Fitting an antibody to a Nudix hydrolase domain

One arginine stands out on this target, a Nudix hydrolase domain-containing protein from the Parcubacteria group. It sits on a strand, offering a positive charge in a site rich in acidic side chains. Our binder is an antibody Fv. Every structure and binding outcome here comes from prediction, with nothing measured.

Target: MPNYEKFMISQVGVWVKDGKVLILEDASKPGLYVIPGGRIDEQEEAEVAFARELKEEIGMDVFEKGEHLMTYPWYAGERKVPYCAVAYRITSDHADIQLSFEHLQYKWITQEEINDYNYIWPCTAEMLRKGFERKEI

Starting design: VH: QVQLVQSEAEVKKPGSSVKVSCKASGGRFSDEGFSWVRQAPGQGLEWMGGIIPFVDLPNYAQKFQGRVTITADKSTSTAYMELSSLRSEDTAVYYCARGLDRSHYPDLGILAYWGQGTLVTVSS VL: DIQMTQSPSSLSASVGDRVTITCRASQSIIQYLNWYQQKPGKAPKLLIYAARNLQSGVPSRFSGSGSGTDFTLTISSLQPEDFATYYCQQDYDDYPTFGQGTKVEIK

This is the structural model for those sequences.
């Protein structure tokens, strides 16, 4: 029987609003940025996990989950931790960003500013760029 | 709230093994790393190793490679550290500690929550 | 291994004094440096993470600074409960290491 790799899976919400996308500065890795979201817990349904993480990280109670933007598996760090990130477009009328202690600050950045920041994951910049892409009608 | 409760103190003979447990409550056991740190009497802190329970991925300090085994049991929310071939120099308080970090990257290094410590005495 | 060297190994101070403890890494660790306080018979307590971020519940008289190889913990006005041993610890790589500790004693 083939051995199947087991990945830690995170879901992130790419929220583009008024020509800008939301990024958060990680408290444990100052100077590095992430997209709001987080890991699916053991036995947790993916939709429940996504809503929970957005509420925990930015205080978002209501949002619409849009299209899938990107799935990116990789082996993280020197220990080669099998990690997989899944990005979805989100939209919301939510106004007040309420950060947990896990993040130092948030920023709304333009597409042109994406390369001005450093990110924890190798895939984050591309996920952000996909947030500015439009589907063909 | 995160709480870590460790097993009771032990007295061991040289050449034997000890297995210390660390039961976690609060937080999410599988997502965050557990570290084991020891402190010999009158000495400083020494990181021994840690584990990321979800992927069952232990990591060991070079000094302890080959003598330490770190495991986790997700069903009981309990981490374990087993140290074999004990010597008198292994007499120490052994702490489990848990990461602060619920970031997009698991890590073993910011030790926000600590168990009460388990004294292991190695004597003839 | 990344070696962490604290200075001084011990110091004596009075309540109200400003206390400074330094920590030097054997290579750049950027800002991935944590500070812990330990009282006799107790587990260590996280004070500061990522060089300057104050852990929840830690008094504002504690502060951290530095980047690269040189880091400082400052207690602006020493209180009776601050007499303890302080450790720095890097988490830059996957093999955390601690400094040897600095004992702060009553004068």
């Amino acid at each position: 029987m083939p051995n199947y790799e087991k990945f830690m899976i995170s879901q992130v919400g790419v929220w583009v609003k008024d020509g800008k996308v939301l990024i958060l500065e990680d408290a444990s890795k100052p100077g590095l940025y992430v997209i709001p979201g987080g890991r699916i817990d053991e036995q947790e349904e993916a939709e429940v996990a996504f809503a929970r993480e957005l509420k925990e990280e930015i205080g978002m109670d209501v949002f619409e989950k849009g299209e899938h933007l990107m799935t990116y598996p990789w082996y993280a760090g020197e220990r080669k931790v099998p990690y997989c990130a899944v990005a979805y477009r989100i939209t919301s009328d939510h106004a007040d960003i309420q950060l947990s202690f896990e993040h130092l600050q948030y920023k709304w950045i333009t597409q042109e500013e994406i390369n001005d920041y450093n990110y924890i994951w190798p895939c984050t910049a591309e996920m952000l760029r996909k947030g500015f892409e439009r589907k063909e009608i | 709230q995160v709480q870590l409760v460790q097993s009771e103190a032990e007295v061991k003979k040289p050449g034997s093994s000890v297995k210390v447990s660390c039961k976690a409550s609060g937080g999410r056991f599988s997502d965050e790393g557990f570290s084991w740190v020891r402190q010999a009497p009158g000495q400083g802190l020494e990181w021994m190793g840690g584990i990321i329970p979800f992927v069952d991925l232990p990591n060991y300090a070079q000094k302890f490679q080959g003598r330490v085994t770190i495991t986790a049991d997700k069903s009981t929310s309990t981490a374990y550290m087993e140290l074999s071939s004990l010597r008198s120099e292994d007499t120490a308080v052994y702490y489990c500690a848990r990461g602060l970090d619920r970031s997009h990257y698991p890590d073993l290094g910011i030790l926000a929550y600590w168990g009460q410590g388990t004294l292991v005495t190695v004597s003839s | 291994d990344i070696q962490m060297t604290q200075s001084p190994s011990s110091l004596s101070a009075s309540v109200g004094d400003r206390v400074t403890i330094t920590c030097r890494a054997s290579q750049s660790i950027i800002q991935y440096l944590n500070w812990y306080q330990q009282k006799p018979g107790k587990a260590p307590k996280l004070l500061i993470y990522a060089a300057r971020n104050l852990q929840s519940g830690v008094p504002s008289r504690f502060s951290g600074s530095g980047s690269g190889t040189d880091f400082t913990l400052t207690i602006s006005s020493l209180q009776p409960e601050d007499f303890a041993t302080y450790y720095c610890q890097q988490d830059y790589d996957d093999y955390p290491t601690f400094g040897q500790g600095t004992k702060v004693e009553i004068k």

Numbering is sequential along each chain. Binder residues carry VH or VL, and all others belong to the target. The arginine is R39, which initially pairs with VH E32. Elsewhere, CDR-H2 meets M8 and R79, CDR-H3 reaches V34 and W121, and VL lies along the loop from A27 to P30. Each candidate is compared with the working design, the best so far.

How does binding shift, if at all, with VH F54->P + VL Y95->T? The CDR-H2 phenylalanine rests against M8, and the CDR-L3 tyrosine grazes E78. Predicted binding shifts downward. The complex cannot be modelled reliably, so the lost aromatic rings and proline's backbone constraint are only possible causes.

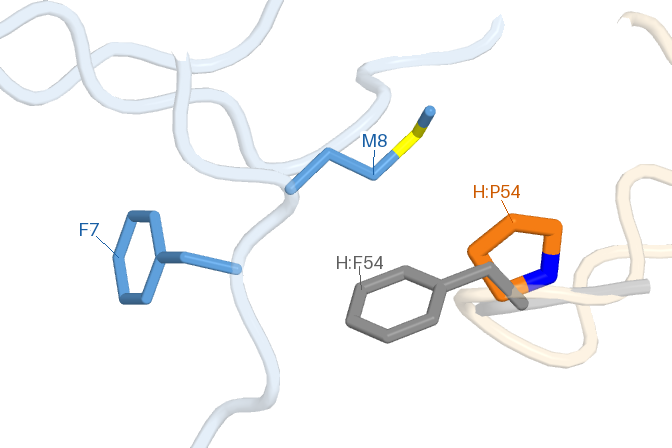
VH F54->P beside target F7 and M8, with the old side chain gray, the new one orange and target residues blue. These views use one predicted model apiece and draw its polar contacts as dashes; the text counts only contacts that most of the models share.

How would a candidate carrying VH D101->V + VL Y32->S fare? The CDR-H3 aspartate brushes R39, while the CDR-L1 tyrosine leans on K29. It is predicted to fare better and becomes the working design. VH V101 packs against E102, VL S32 skims S28 and P30, and VH E32 loses its salt bridge to R39. Removing a negative charge near E102 may help, though neither mutation is isolated.

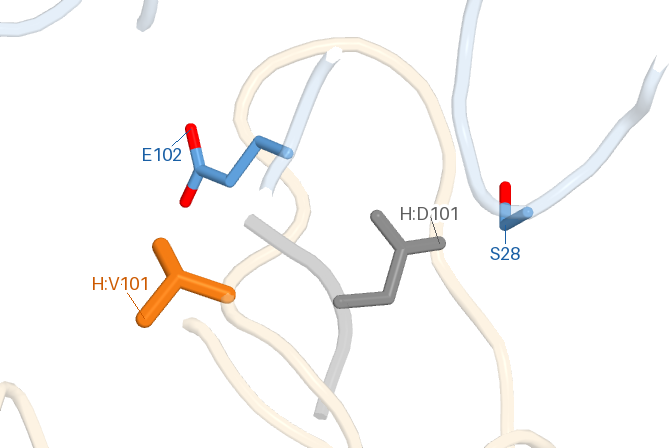
VH D101->V with target S28 and E102.

What does VH R28->T + VL S32->Y + VL N53->R do to the interaction? The CDR-H1 arginine forms salt bridges with D41 and E56, the serine skims S28 and P30, and the CDR-L2 asparagine meets L104. The modelled interaction loosens. VH T28 has no lasting contact, although VL Y32 covers K29 and P30 and VL R53 keeps L104. Either the lost bridges or the bulkier VL residues could be responsible.

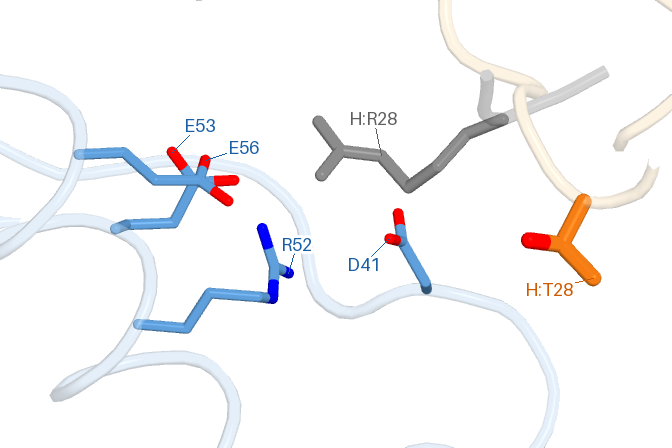
VH R28->T with target D41, R52 and E56.

Is VH R28->T + VH D31->S harmful or helpful? The arginine bridges to D41 and E56, while the aspartate, also in CDR-H1, sits near the like-charged D41. Neither: the prediction is roughly neutral, and the working design stays. VH T28 only grazes D41, and VH S31 makes a backbone hydrogen bond with R39. The bridges may be dispensable, or the serine may offset their loss.

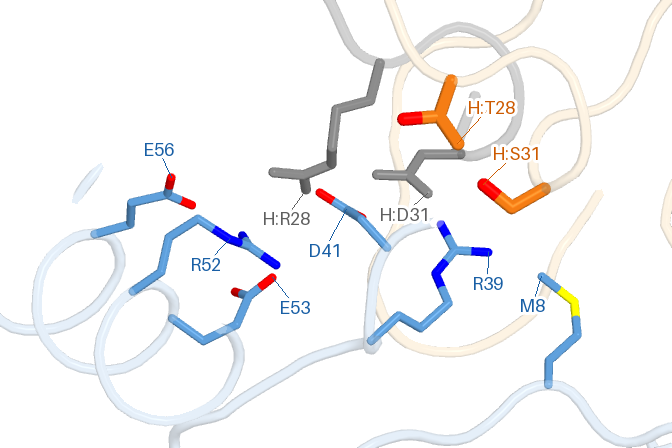
VH R28->T + VH D31->S with target R39, D41 and E56.

Does binding move with VH S30->G + VH N59->D + VL N53->S? The CDR-H1 serine has no stable partner, the CDR-H2 asparagine lies against R79, and the VL asparagine meets L104. Computed binding stays about level, so nothing is kept. VH D59 gains a salt bridge to R79, VH G30 remains unengaged, and VL S53 only brushes A27 and L104. Losses elsewhere, including VH V101 against E102, may cancel the gain.

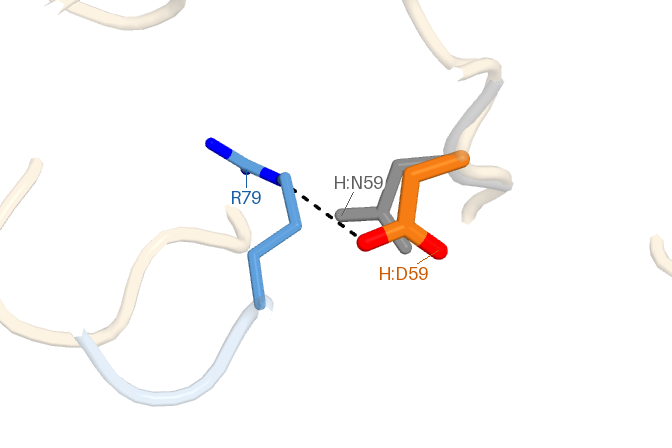
VH N59->D beside target R79, with the old binder laid onto the new pose.

Were the binder to carry VH L57->N + VH L108->F + VL Y49->E, how would it fare? VH L57 in CDR-H2 packs against R79, VH L108 in CDR-H3 has no regular contact, and the framework tyrosine skims A27, F101 and L104. It is expected to do worse. VH N57 and VH F108 both engage R79, but VL E49 only grazes S28, and CDR-H3 loses packing on E102 and S28. An acid may suit the tyrosine's nonpolar surroundings poorly.

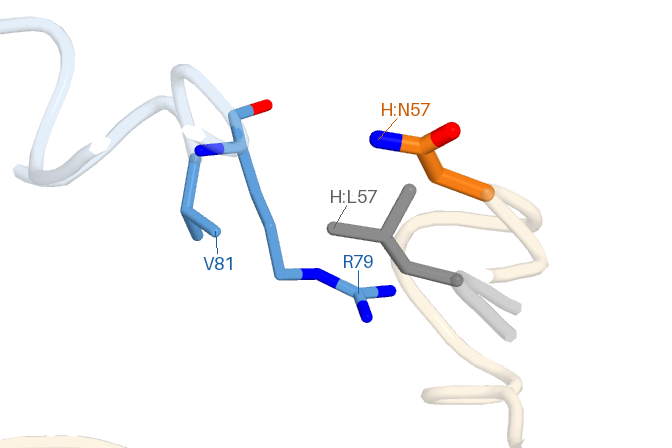
VH L57->N with target R79 and V81.

What does VH L100->M do? This CDR-H3 leucine sits against F101. Nothing notable: the predicted interaction holds, and leucine stays. Methionine meets the same ring, suggesting that either hydrophobic side chain can do the job.

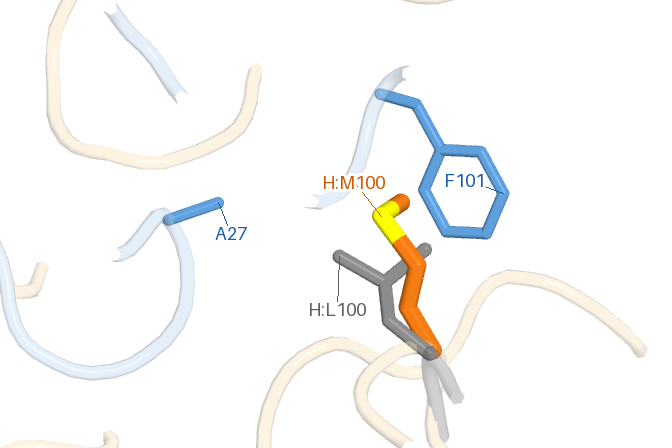
VH L100->M with target A27 and F101.

Does VH R28->L + VH I110->V + VL A50->M help or harm the complex? The arginine pairs with D41 and E56, the CDR-H3 isoleucine touches S28, and the CDR-L2 alanine touches P30. It is predicted to harm it. VH L28 reaches D41 but cannot form salt bridges, VH V110 loses contact, and VL M50 meets S28 and F101. VH L100 no longer holds F101, so the larger methionine may be displacing useful packing.

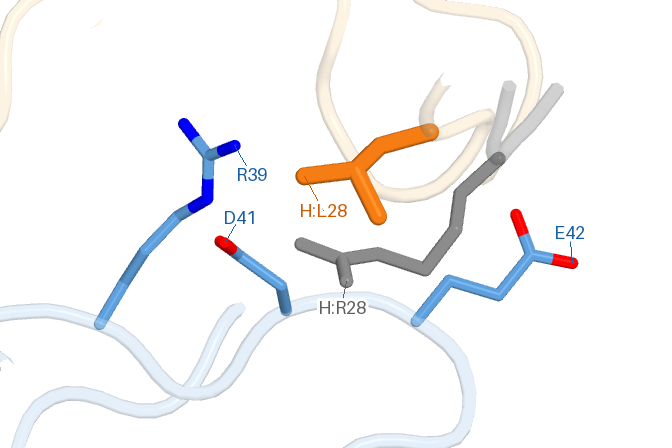
VH R28->L with target R39, D41 and E42, the old binder laid onto the new pose.

Which way, if any, does VH P106->I shift binding? This CDR-H3 proline rests on V81. Predicted binding shifts upward, and the mutation joins the working design. Isoleucine packs against M8 and R39 and makes a backbone hydrogen bond with Y83. Unlike proline, it has a backbone NH and a projecting hydrophobic side chain, both plausible advantages against these strands.

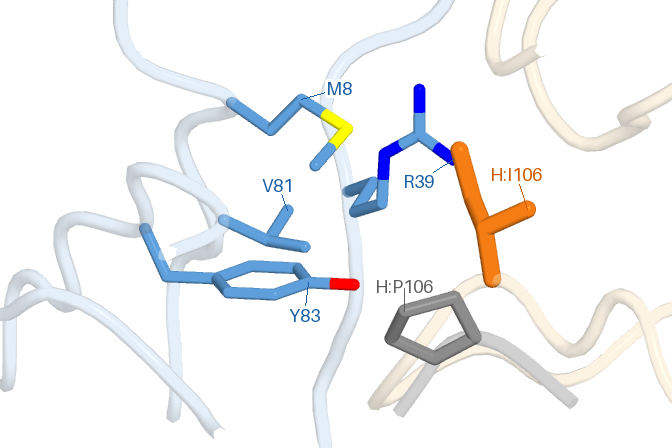
VH P106->I with target M8, R39, V81 and Y83.

How would VL Y49->V + VL N53->L compare? The tyrosine brushes A27 and F101, and the asparagine now hydrogen-bonds to the backbone of A27. The candidate is predicted to be on par and is set aside. VL V49 meets S28, while VL L53 covers A27 and L104. Trading a polar bond for packing appears about even here, though CDR-H3 contacts also rearrange.

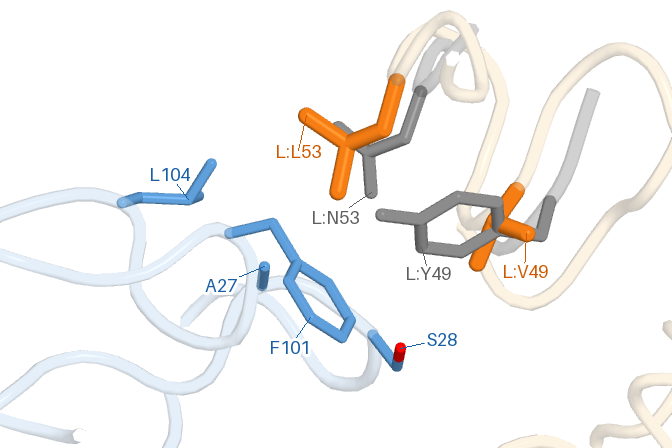
VL Y49->V + VL N53->L with target A27, S28, F101 and L104.

What happens to the interaction with VH D31->S + VH D107->E? VH D31 now bridges to R39 but remains near D41, while VH D107 in CDR-H3 has no lasting partner. The modelled interaction tightens, and both mutations carry forward. VH S31 makes a backbone hydrogen bond with R39, and VH E107 grazes S28. Serine may relieve repulsion from D41, a benefit perhaps masked earlier by the loss of VH R28, but the glutamate could also contribute.

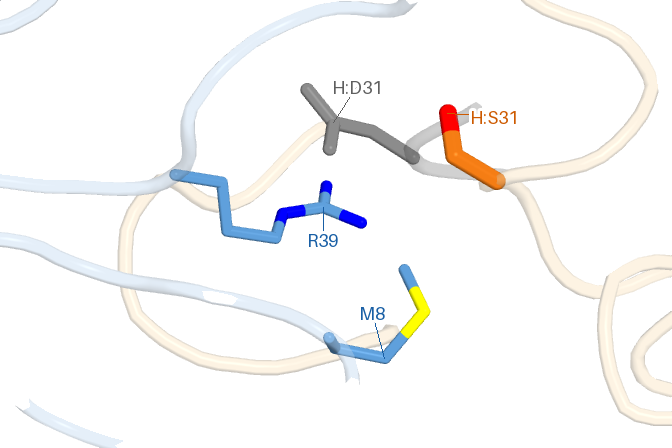
VH D31->S with target M8 and R39, the old binder laid onto the new pose.

Is VH S31->N + VH L57->I + VH S103->G helpful or harmful? VH S31 bonds with R39, and VH L57 holds R79 and V81. VH S103 in CDR-H3 pairs backbones with R39 and hydrogen-bonds to E53, E57 and E102. Harmful, by prediction. VH G103 keeps only a bond with R39, VH N31 makes glancing contacts, and VH I57 trades R79 for P82. Losing the hydroxyl that serves the glutamates is a likely cost, though it is not isolated.

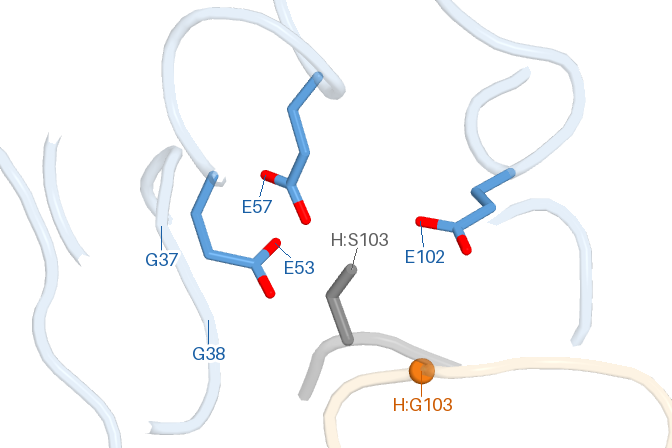
VH S103->G with target E53, E57 and E102.

How does binding respond to VH L57->E + VH E107->Q? The leucine packs against R79 and V81 and has a backbone bond with R79, while the glutamate skims S28. Computed binding drops sharply. VH E57 hardly reaches R79, and VH Q107 has no stable contact. No salt bridge forms with R79, which suggests that leucine's nonpolar packing is worth more here than an opposite charge.

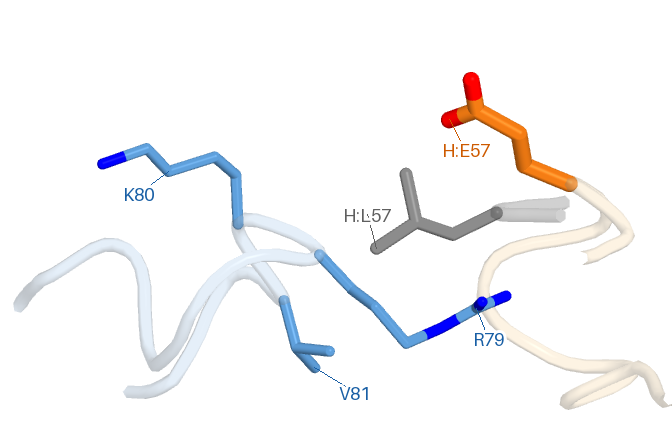
VH L57->E with target R79, K80 and V81.

How would the binder fare with VH I106->L + VH I110->H? VH I106 meets M8 and bonds with Y83, and VH I110 brushes S28. It is predicted to fare far worse. VH L106 keeps M8 but loses the Y83 bond, and VH H110 makes no lasting contact. Leucine branches farther from the backbone and may seat the loop differently, though histidine could share the blame.

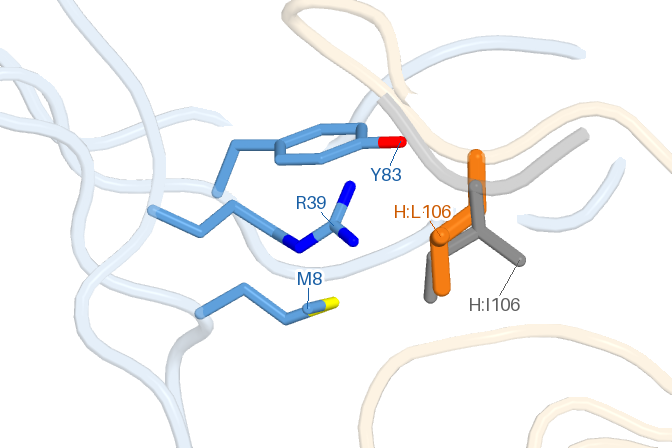
VH I106->L with target M8, R39 and Y83.

What is the effect of VH P58->L + VH S103->Y? The CDR-H2 proline grazes R79, while the serine bonds with R39 and the three glutamates. The predicted interaction loosens greatly. No reliable arrangement emerges, so contacts cannot explain it. Tyrosine may be too large for the serine's niche, and replacing proline may reshape CDR-H2.

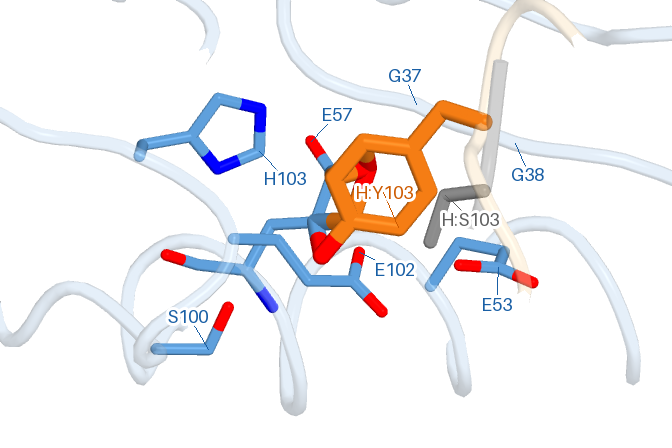
VH S103->Y with target G37, G38, E53, E57 and E102.

Does VH G33->A + VL N53->Q + VL D93->S harm or help? The CDR-H1 glycine and CDR-L3 aspartate have no regular partners, and the asparagine bonds to the backbone of A27. It is predicted to help, and all three are kept. VL Q53 lightly touches A27, P30 and L104, while the other two remain unengaged, so their own contacts do not explain the gain. The effect may be indirect, since VH F54 adds packing on P82 and VH I106 on Y83.

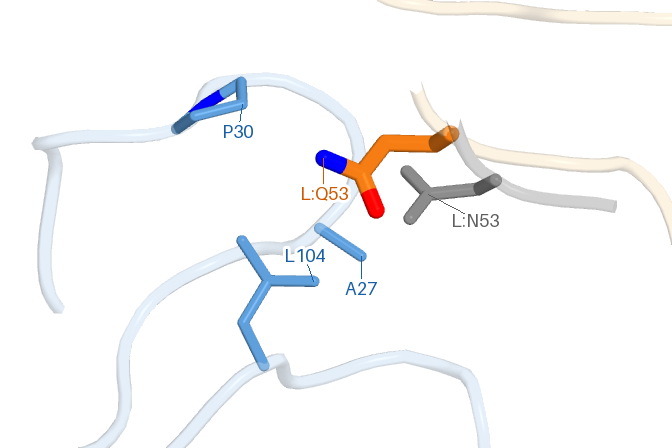
VL N53->Q with target A27, P30 and L104.

Does binding shift with VH I106->V + VL D94->N? The isoleucine engages M8 and Y83, and the CDR-L3 aspartate lies against R79 near the like-charged E78. Predicted binding is about unchanged, and neither mutation is adopted. VH V106 keeps the packing and the Y83 backbone bond, while VL N94 hydrogen-bonds to E78. Valine branches at the beta carbon like isoleucine, which may explain why it fits.

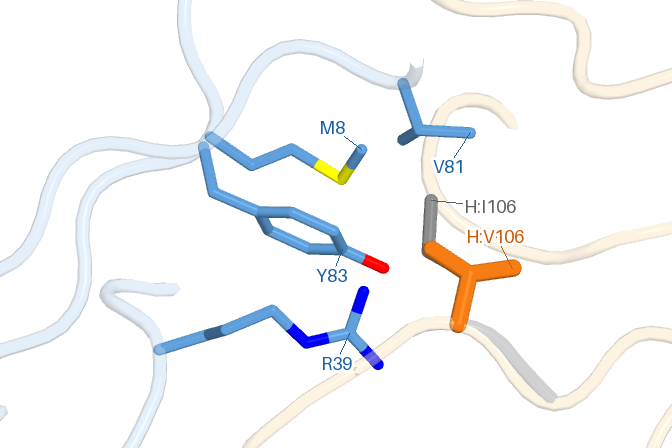
VH I106->V with target M8, R39, V81 and Y83.

The best design overall carries VH D31->S + VH G33->A + VH D101->V + VH P106->I + VH D107->E + VL Y32->S + VL N53->Q + VL D93->S. It is predicted to bind far better than the start, with a confidently modelled interface.

Final design: VH: QVQLVQSEAEVKKPGSSVKVSCKASGGRFSSEAFSWVRQAPGQGLEWMGGIIPFVDLPNYAQKFQGRVTITADKSTSTAYMELSSLRSEDTAVYYCARGLVRSHYIELGILAYWGQGTLVTVSS VL: DIQMTQSPSSLSASVGDRVTITCRASQSIIQSLNWYQQKPGKAPKLLIYAARQLQSGVPSRFSGSGSGTDFTLTISSLQPEDFATYYCQQDYSDYPTFGQGTKVEIK

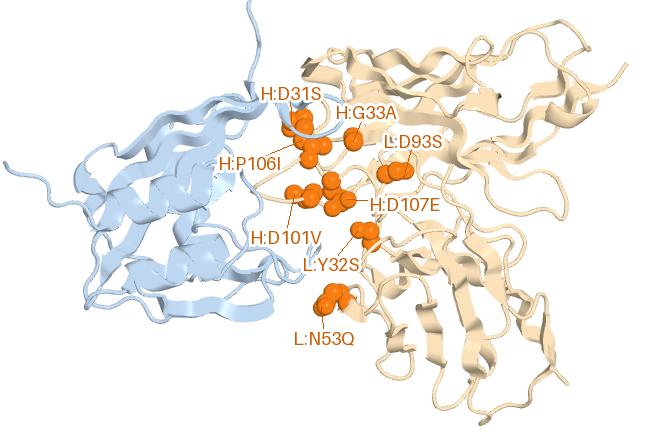
The final complex, with the target pale blue, the binder pale orange and side chains that differ from the start as orange spheres.

The predictions favor a binder anchored by CDR-H3. A small hydroxyl at VH 103 serves E53, E57 and E102 while its backbone pairs with R39. VH H104 and VH Y105, never varied, lay rings against V34, W121, Y83 and I120. At VH 106, the only position where a lone mutation brings a gain, a beta-branched hydrophobic residue suits M8 and Y83.

Around that core, the favored designs keep an aromatic at VH 54, leucine at VH 57 against R79, and a small neutral residue at VH 31 near R39 and D41. VH 100 accepts leucine or methionine, and VL 53 tolerates several neutral side chains. The choices to avoid, all seen only alongside other mutations, are proline at VH 54, an acid at VH 57 or VL 49, glycine or tyrosine at VH 103, and leucine at VH 106.